# Editing a minibinder against an IrrE N-terminal-like protein

A tryptophan flanked by two histidines, all on one β-strand, marked the binding site on the target, an IrrE N-terminal-like domain-containing protein from Actinomycetes. The starting binder had 92 residues. Every structure and binding outcome described here came from a predictive model, and none was measured.

Target sequence: MDTPHPWRWLRDHHPHVLLHWHDLPPGYRGTTDGHSNIWMRRRLVQRERRSTLAHELEHIRRNHRGCQREAVERVVRHHAARWLLPDLGVVLDAVVWARGDFEHAAEELWVDRATVLARLDLRHLHPAEKTLVQRRIDDMVQEMA

Starting binder sequence: MPPIALFQGKSPEETKEEAKELKKFVEELGNPGVKILILGLDEEEKSEEDREMIKRLKKKVLKQLREERKKFKGKDPEYVKLLDFYIKIYEN

Modelled complex:
Amino acid sequence: MDTPHPWRWLRDHHPHVLLHWHDLPPGYRGTTDGHSNIWMRRRLVQRERRSTLAHELEHIRRNHRGCQREAVERVVRHHAARWLLPDLGVVLDAVVWARGDFEHAAEELWVDRATVLARLDLRHLHPAEKTLVQRRIDDMVQEMA
Amino acid sequence: MPPIALFQGKSPEETKEEAKELKKFVEELGNPGVKILILGLDEEEKSEEDREMIKRLKKKVLKQLREERKKFKGKDPEYVKLLDFYIKIYEN
């Protein structure tokens, strides 16, 4: 229970939810009806599947019905990202190690790129977190110069 | 900015291999209670029992989609568009 495990969470808390793997409309990696079904795009790699499932589970936790406005989707992305990446320091270490390549950082963190970006979204960080992110990114940029 | 999804090819061999890999991945994660429904391959390598179960599940899902569509018609056109996409898939 120390490592986030969306698949185990699905099994344990939402055992009646049906998981579908199918082609989806362009632009969708996953969708949900918010209660009974999750549709997952085929041909995702493991880190993308994990990230997408966490996102759809957040919609189910919130009982979201229908398409949500962008502001709500941003909150969902952030909460899923905090679930998958609880330690901000670990995320920043990965980004610095990757020299600002968020795709490589995401690979190291076992999530998709969008999840890393959502975790670091300053609009959803506490003031102390904003300061840490800004300092670590500034230090990284200076070292690369 | 959300990632741009690329349109995937429809090679039967690629689809079959992807489904096997996904099933193995889910089983290796120790999540045996997760019910997996892989459309597009479910009738080529399935037992008669599995085919009947998939047919029943498709019927159940289709009923749910139609009920949801009725509820949101005129209220959420983007969601209705998604529901229509899935309804078309499960009707076939």

That tryptophan was target Trp21. In the starting model, the binder's second strand paired with its backbone and that of target Leu19. The binder's first helix lay against target Trp7, Arg42 and Arg43, while its second and third helices covered target His20, Leu24, Trp39 and the loop from Arg65 to Cys67. Each mutant was made from the best design so far, called the parent sequence, and compared with it.

## Mutant 1: Ile36Leu and Glu78Asn

Binder Ile36, in the second strand, only grazed target Leu19, while Glu78 in the third helix hydrogen-bonded to target Tyr28 and rested against Cys67. With Ile36Leu and Glu78Asn, the mutant scored far below the parent sequence. It could not be placed reliably on the target. The shorter asparagine may have fallen short of Tyr28, but the edits were not separated.

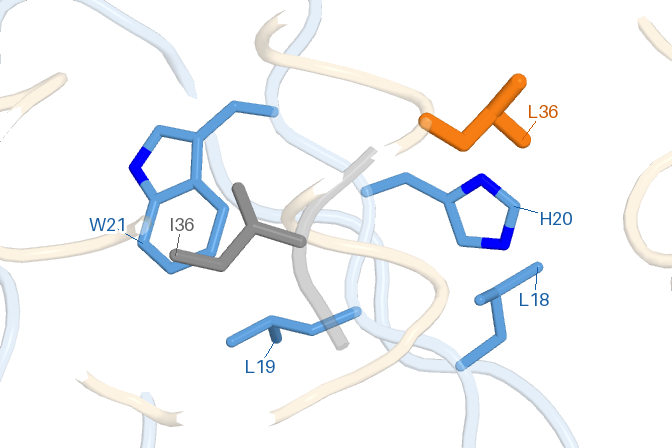
Ile36Leu is overlaid on the parent's pose near target Leu18 to Trp21, with the old side chain gray, the new one orange and target residues blue. In every panel, a dashed line is a polar contact in that particular model; the text follows the consensus of the predictions, so the two can differ.

## Mutant 2: Glu18Asp, Phe85Leu and Tyr90Asn

Binder Glu18 formed a salt bridge with target Arg43, Phe85 covered target Asp23 to Pro25, and Tyr90 hydrogen-bonded to target His20 and Trp39. Changing them to aspartate, leucine and asparagine was predicted to weaken binding greatly. No dependable pose emerged. Each edit shrank an interface side chain, so lost reach and packing were plausible causes.

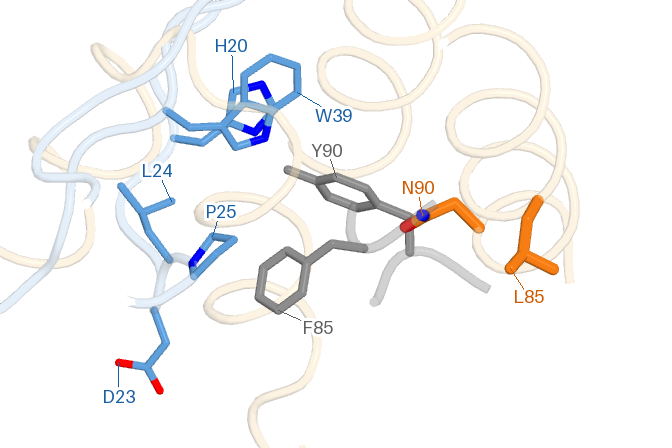
Phe85Leu and Tyr90Asn are overlaid on the parent's pose beside target His20, Leu24, Pro25 and Trp39.

## Mutant 3: Val26Leu, Val34Ser and Leu37Gly

Binder Val26 and Val34 had no consistent target partner, whereas the backbone of Leu37 paired with target Leu19 and Trp21. Together, Val26Leu, Val34Ser and Leu37Gly scored below the parent sequence. The binding geometry was uncertain, though a flexible glycine could have loosened the pairing strand.

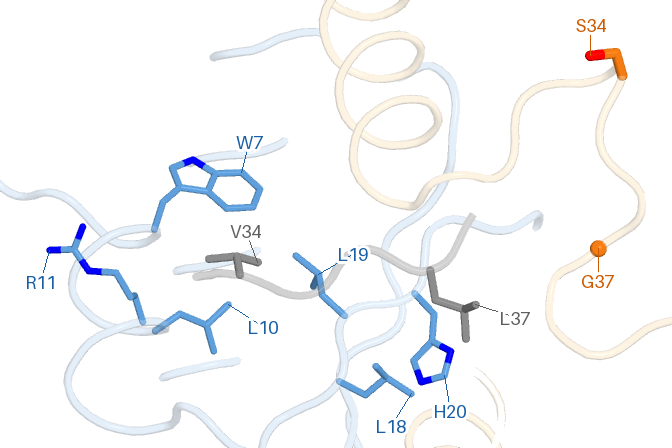
Leu37Gly and Val34Ser are superimposed on the parent's pose near target Trp7, Arg11 and Leu18 to His20.

## Mutant 4: Gln64His and Phe72Tyr

In the binder's second helix, Gln64 hydrogen-bonded to target Asn37 and Phe72 leaned on target Arg65. Histidine and tyrosine at these positions scored far below the parent sequence. Without a trustworthy pose, the size of the drop went unexplained.

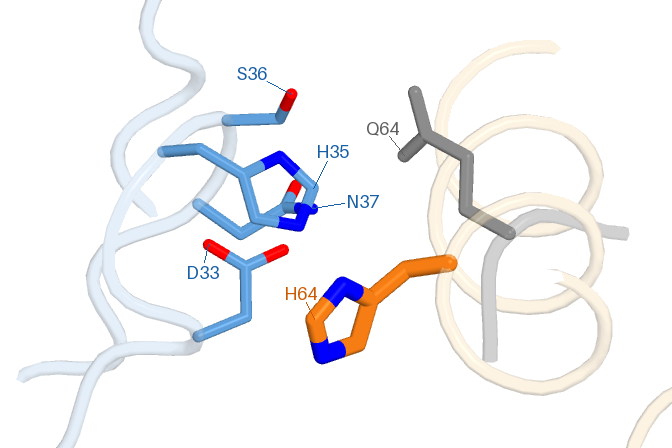
Gln64His is overlaid on the parent's pose next to target Asp33, His35, Ser36 and Asn37.

## Mutant 5: Asp76Val

Binder Asp76, in the loop before the third helix, hydrogen-bonded to the backbone of target Cys67. Asp76Val alone was predicted to weaken binding. The mutant had no convincing placement. Valine's side chain cannot accept a hydrogen bond, and its branching may also have suited the loop poorly.

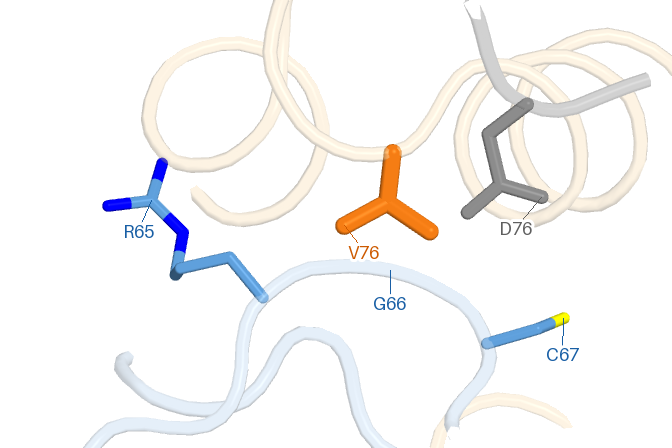
Asp76Val is superimposed on the parent's pose beside target Arg65, Gly66 and Cys67.

## Mutant 6: Lys35Val

Lys35Val replaced a lysine in the binder's second strand that lay against target Leu18. It scored far below the parent sequence, which therefore remained the starting design. Its pose was unresolved. Valine generally suits strands, so the loss may have reflected a need for lysine's length or charge.

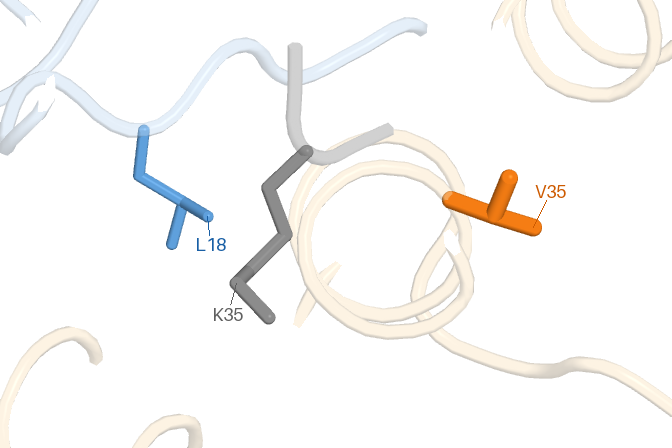
Lys35Val is overlaid on the parent's pose next to target Leu18.

## Mutant 7: Ala5Ile

Binder Ala5, in the first strand, made no lasting contact with the target. Ala5Ile was predicted to strengthen binding greatly, and this mutant became the parent sequence.

The isoleucine nestled against target Leu19 and Trp21. Elsewhere, binder Leu6 met target Leu18, the backbone of binder Gln8 bonded to target Arg42, and binder Val26 reached target Trp7. Isoleucine favors strands and offers more nonpolar surface than alanine, so it probably anchored the first strand along the target's strand and helped neighboring residues settle.

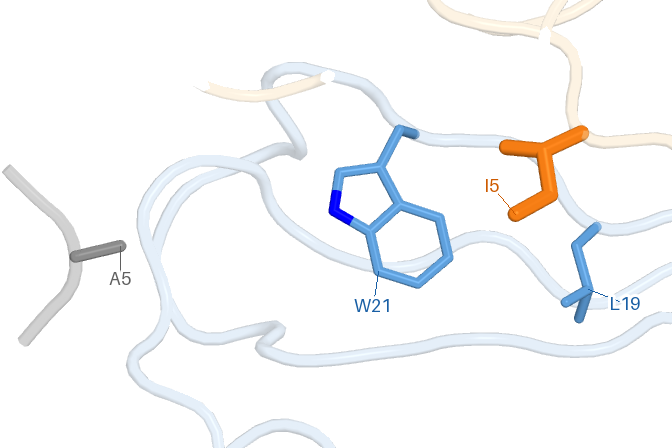
Ala5Ile is shown with target Leu19 and Trp21, with the earlier binder laid onto the new pose.

## Mutant 8: Thr15Ser and Leu29Phe

In the binder's first helix, Thr15 touched and hydrogen-bonded to target Arg42, while Leu29 contacted target Trp7 and bonded through its backbone to Arg8. Thr15Ser with Leu29Phe scored about level with the parent sequence and was not kept. Serine preserved the bond to Arg42, and phenylalanine reached target Trp110, but binder Leu22 lost target Trp7. Gains and losses may have cancelled.

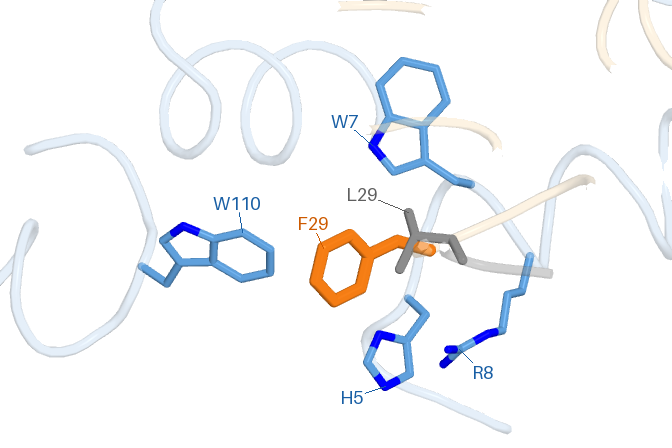
Leu29Phe is shown among target His5, Trp7, Arg8 and Trp110.

## Mutant 9: Ile4Met, Glu14Gln and Thr15Tyr

Binder Ile4 sat against target Leu18, Glu14 formed a salt bridge with target Arg43, and Thr15 bonded to target Arg42. Combining Ile4Met, Glu14Gln and Thr15Tyr was predicted to weaken binding sharply. Met4 made a backbone bond with target Leu19, but Gln14 only brushed the arginines and Tyr15 found no stable partner. Binder Phe7 and Glu18 also lost their packing against Arg42. A looser hold on this positively charged loop was a likely cause.

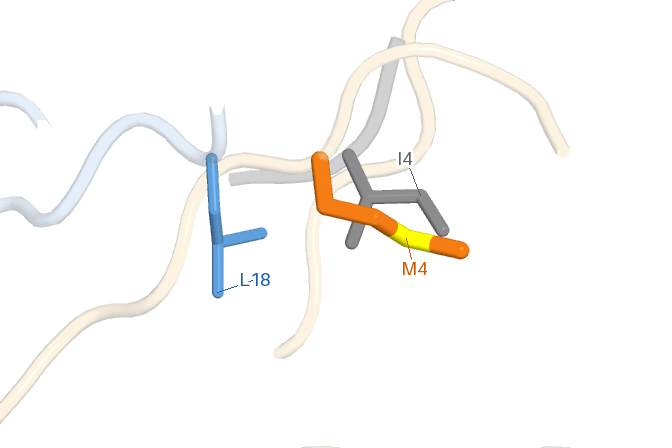
Ile4Met is shown beside target Leu18.

## Mutant 10: Glu14Phe, Gln64Asn and Lys71Trp

Binder Glu14 paired with target Arg43, Gln64 bonded to target Asn37, and Lys71 sat near the like charge of target Arg65. The mutant carrying Glu14Phe, Gln64Asn and Lys71Trp scored below the parent sequence. Phe14 lay against Arg43, while Asn64 and Trp71 made no persistent contacts. Binder Thr15 and Glu18 lost hydrogen bonds to target Arg42 and Arg43, respectively. Removing the repulsion at Arg65 apparently could not make up for these losses.

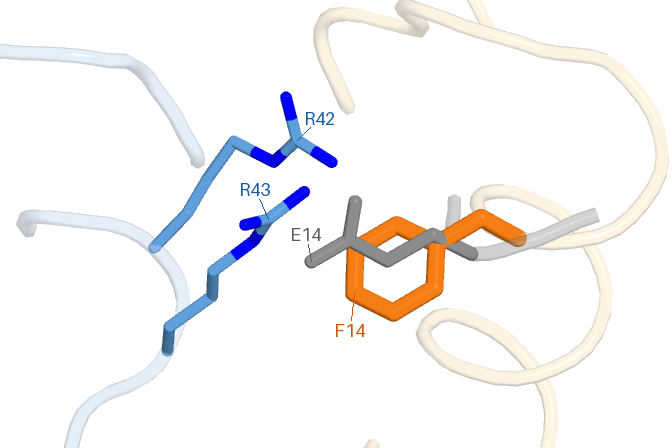
Glu14Phe is shown with target Arg42 and Arg43.

## Mutant 11: Gln8Ala, Thr15Ala and Gln64Asn

Binder Gln8 touched target His22 and bonded through its backbone to target Trp21 and Arg42. Binder Thr15 and Gln64 bonded to target Arg42 and Asn37. Gln8Ala, Thr15Ala and Gln64Asn left predicted binding essentially unchanged, and the parent sequence stayed. Ala8 kept the glutamine's contacts, and the backbone of binder Lys10 gained bonds to target Asp23 and Arg42. The hydrogen bonds from positions 15 and 64 disappeared, suggesting that they were dispensable or compensated.

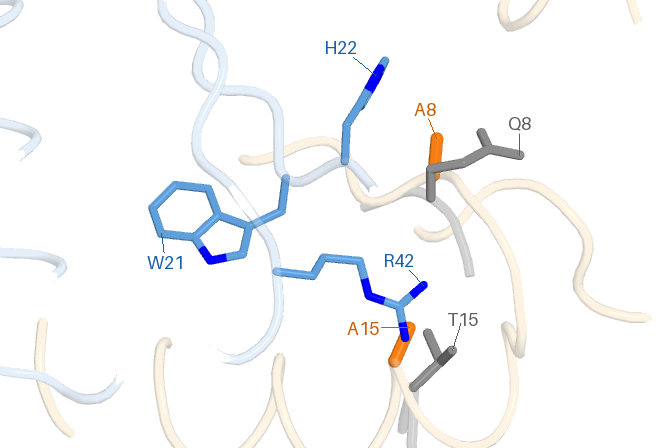
Gln8Ala and Thr15Ala are shown near target Trp21, His22 and Arg42.

## Mutant 12: Phe25Glu and Leu29Phe

In the binder's first helix, Phe25 lay against target Trp7, Gln46 and Trp110, and Leu29 contacted target Trp7 and Arg8. Phe25Glu with Leu29Phe scored above the parent sequence, and both edits were carried forward.

Glu25 stayed against Trp7 and Gln46, adding a hydrogen bond to Trp7 and a salt bridge with target Arg49, which binder Glu18 released. Phe29 covered target His5, Trp7 and Trp110. Because Leu29Phe had brought no gain in mutant 8, the glutamate's polar contacts probably mattered, perhaps helped by the ring taking over at Trp110.

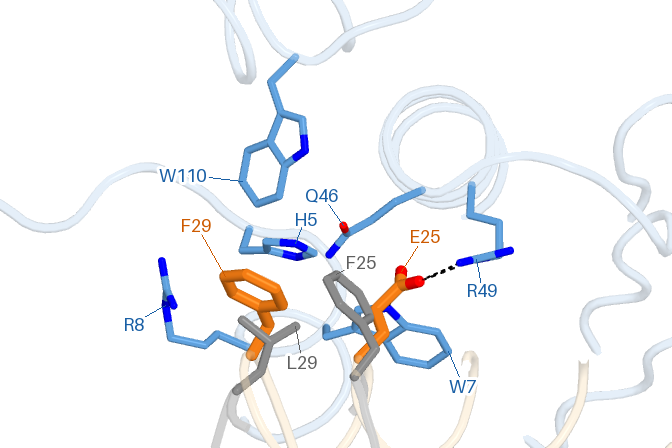
Leu29Phe and Phe25Glu are shown with target His5, Trp7, Gln46, Arg49 and Trp110.

## Mutant 13: Leu6Val, Phe72Tyr and Tyr90Gln

Binder Leu6 touched target Leu18 and paired with the backbone of Leu19 and Trp21. Binder Phe72 met target Arg65, and Tyr90 packed against and bonded to target His20. Leu6Val, Phe72Tyr and Tyr90Gln were together predicted to weaken binding. Val6 kept the pairing but lost Leu18, while Tyr72 and Gln90 only skimmed their partners. Poorer packing at any of these sites could have been responsible.

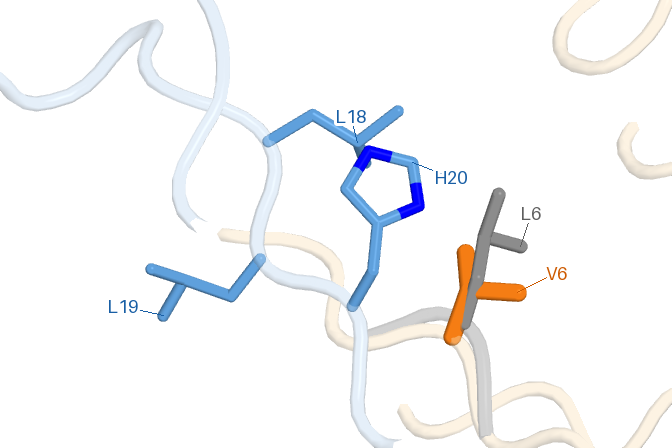
Leu6Val is shown beside target Leu18, Leu19 and His20.

## Mutant 14: Phe29Glu

Phe29Glu removed the binder ring that covered target His5, Trp7 and Trp110. The mutant scored on a par with the parent sequence and was not adopted. Glu29 still touched Trp7 and hydrogen-bonded to target Gln46, while binder Ile4 and Asn31 gained bonds to the target's backbone. An aromatic ring at this position thus appeared optional.

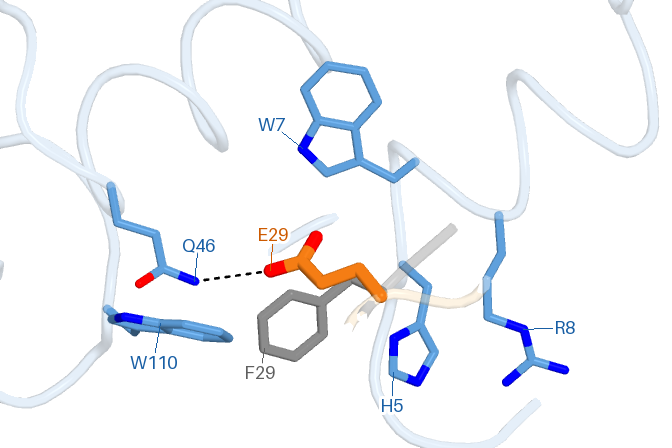
Phe29Glu is shown among target His5, Trp7, Gln46 and Trp110.

## Mutant 15: Met1Gly, Phe7Met and Phe29Tyr

Binder Met1 had no regular partner, Phe7 rested on target Trp21 and Arg42, and Phe29 covered target His5, Trp7 and Trp110. The combination of Met1Gly, Phe7Met and Phe29Tyr was predicted to strengthen binding and became the parent sequence.

Gly1 grazed target Pro15, Met7 retained only Trp21, and Tyr29 matched the phenylalanine's contacts, which did little to explain the gain. A subtle reseating may have contributed, since binder Ile4 gained a backbone bond with target Leu19, Thr15 packed against target Arg42, and Tyr90 against target His22.

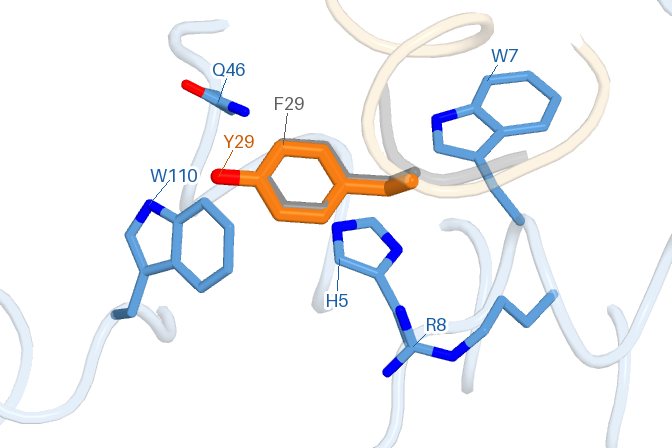
Phe29Tyr is shown with target His5, Trp7, Arg8 and Trp110.

## Mutant 16: Gln8Lys

Binder Gln8 contacted target His22 and made backbone bonds to target Trp21 and Arg42. Predicted binding held steady with Gln8Lys, which was not retained. Lysine kept the backbone bonds but lost His22, and binder Lys10 lost its salt bridge with target Asp23. As with alanine, the backbone seemed to matter more here than the side chain.

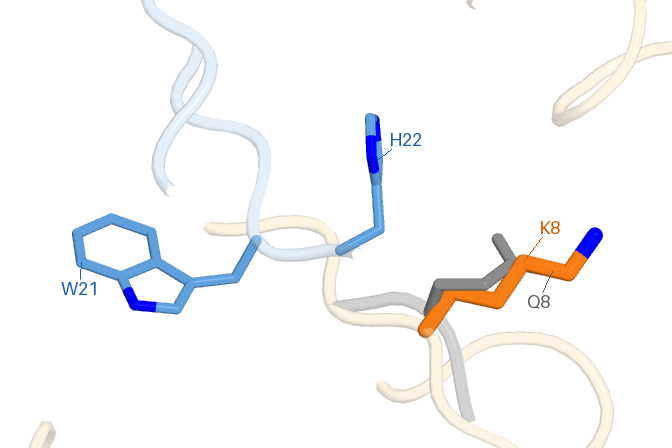
Gln8Lys is shown next to target Trp21 and His22.

## Mutant 17: Thr15Asp and Glu25Thr

Binder Thr15 bonded to target Arg42, and Glu25 engaged target Trp7, Gln46 and Arg49. With Thr15Asp and Glu25Thr, the design scored below the parent sequence. Asp15 formed a salt bridge with Arg42, while Thr25 bonded to Gln46 but reached neither Trp7 nor Arg49. Losing the glutamate's length and charge was a plausible cause, even though binder Glu18 picked up Arg49, but the aspartate could not be ruled out.

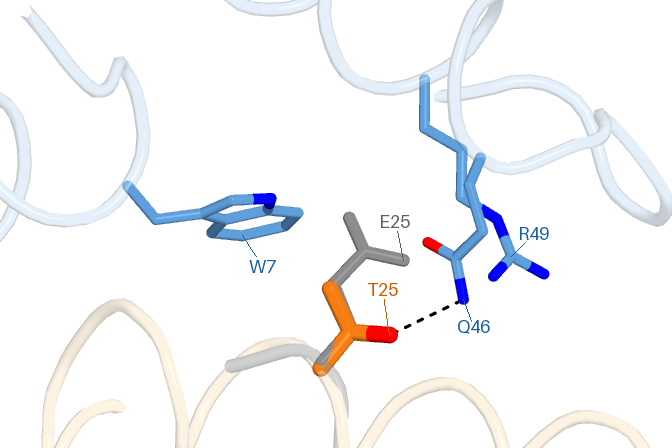
Glu25Thr is shown with target Trp7, Gln46 and Arg49.

## Mutant 18: Asn31Val, Gln64Thr and Glu68Gln

Binder Asn31, in a loop, touched target Arg11. In the second helix, Gln64 bonded to target Asn37 and Glu68 brushed target Asp33, His35 and Arg65. Asn31Val, Gln64Thr and Glu68Gln scored about the same as the parent sequence and were not kept. Val31 added contact with target Trp7, while Thr64 and Gln68 made only glancing contacts. The bond to Asn37 again looked expendable.

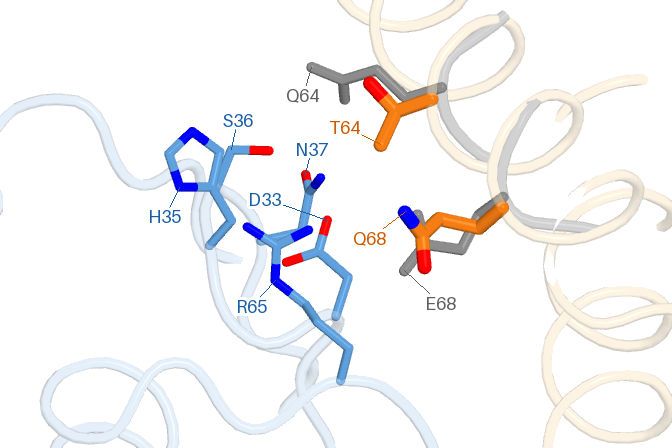
Gln64Thr and Glu68Gln are shown near target Asp33, His35, Asn37 and Arg65.

## The combined edits: Met1Gly, Ala5Ile, Phe7Met, Phe25Glu and Leu29Tyr

Mutant 15 was the best design overall. It scored far above the starting binder, and its interface was modelled with confidence.

Final binder sequence: GPPIILMQGKSPEETKEEAKELKKEVEEYGNPGVKILILGLDEEEKSEEDREMIKRLKKKVLKQLREERKKFKGKDPEYVKLLDFYIKIYEN

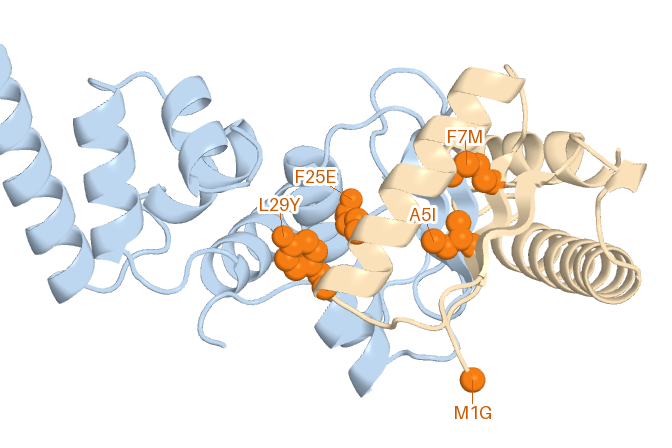
The whole final complex shows the target in pale blue and the binder in pale orange, with side chains that differ from the start as orange spheres.

The predictions favored a binder strand paired with target Leu19 and Trp21 through the backbone of positions 4, 6 and 8, with sizable hydrophobic side chains at positions 4 to 7. Isoleucine at position 5 had the clearest support, as the only gain traced to a single edit. Position 8 accepted glutamine, alanine or lysine.

Along the binder's first helix, the predictions favored glutamates at positions 14, 18 and 25, facing target Arg42, Arg43 and Arg49, although that evidence came from combined edits. Binder Tyr29 covered target Trp7 and Trp110, but this position tolerated varied chemistry. In the third helix, the rings of binder Phe85, Tyr86 and Tyr90 covered target His20, His22, Leu24, Pro25 and Trp39, and nearby Asp76 held the backbone of target Cys67.

The edits most clearly disfavored were valine at binder position 76 and, in the starting arrangement, at position 35. Mutants that replaced Glu14 or Tyr90, shortened Leu6, Glu18 or Glu25, or put tyrosine at position 72 also scored below their parents, always alongside other edits. Overall, the predictions favored a well-packed hydrophobic strand, flanked by long acidic side chains on one side and aromatic ones on the other.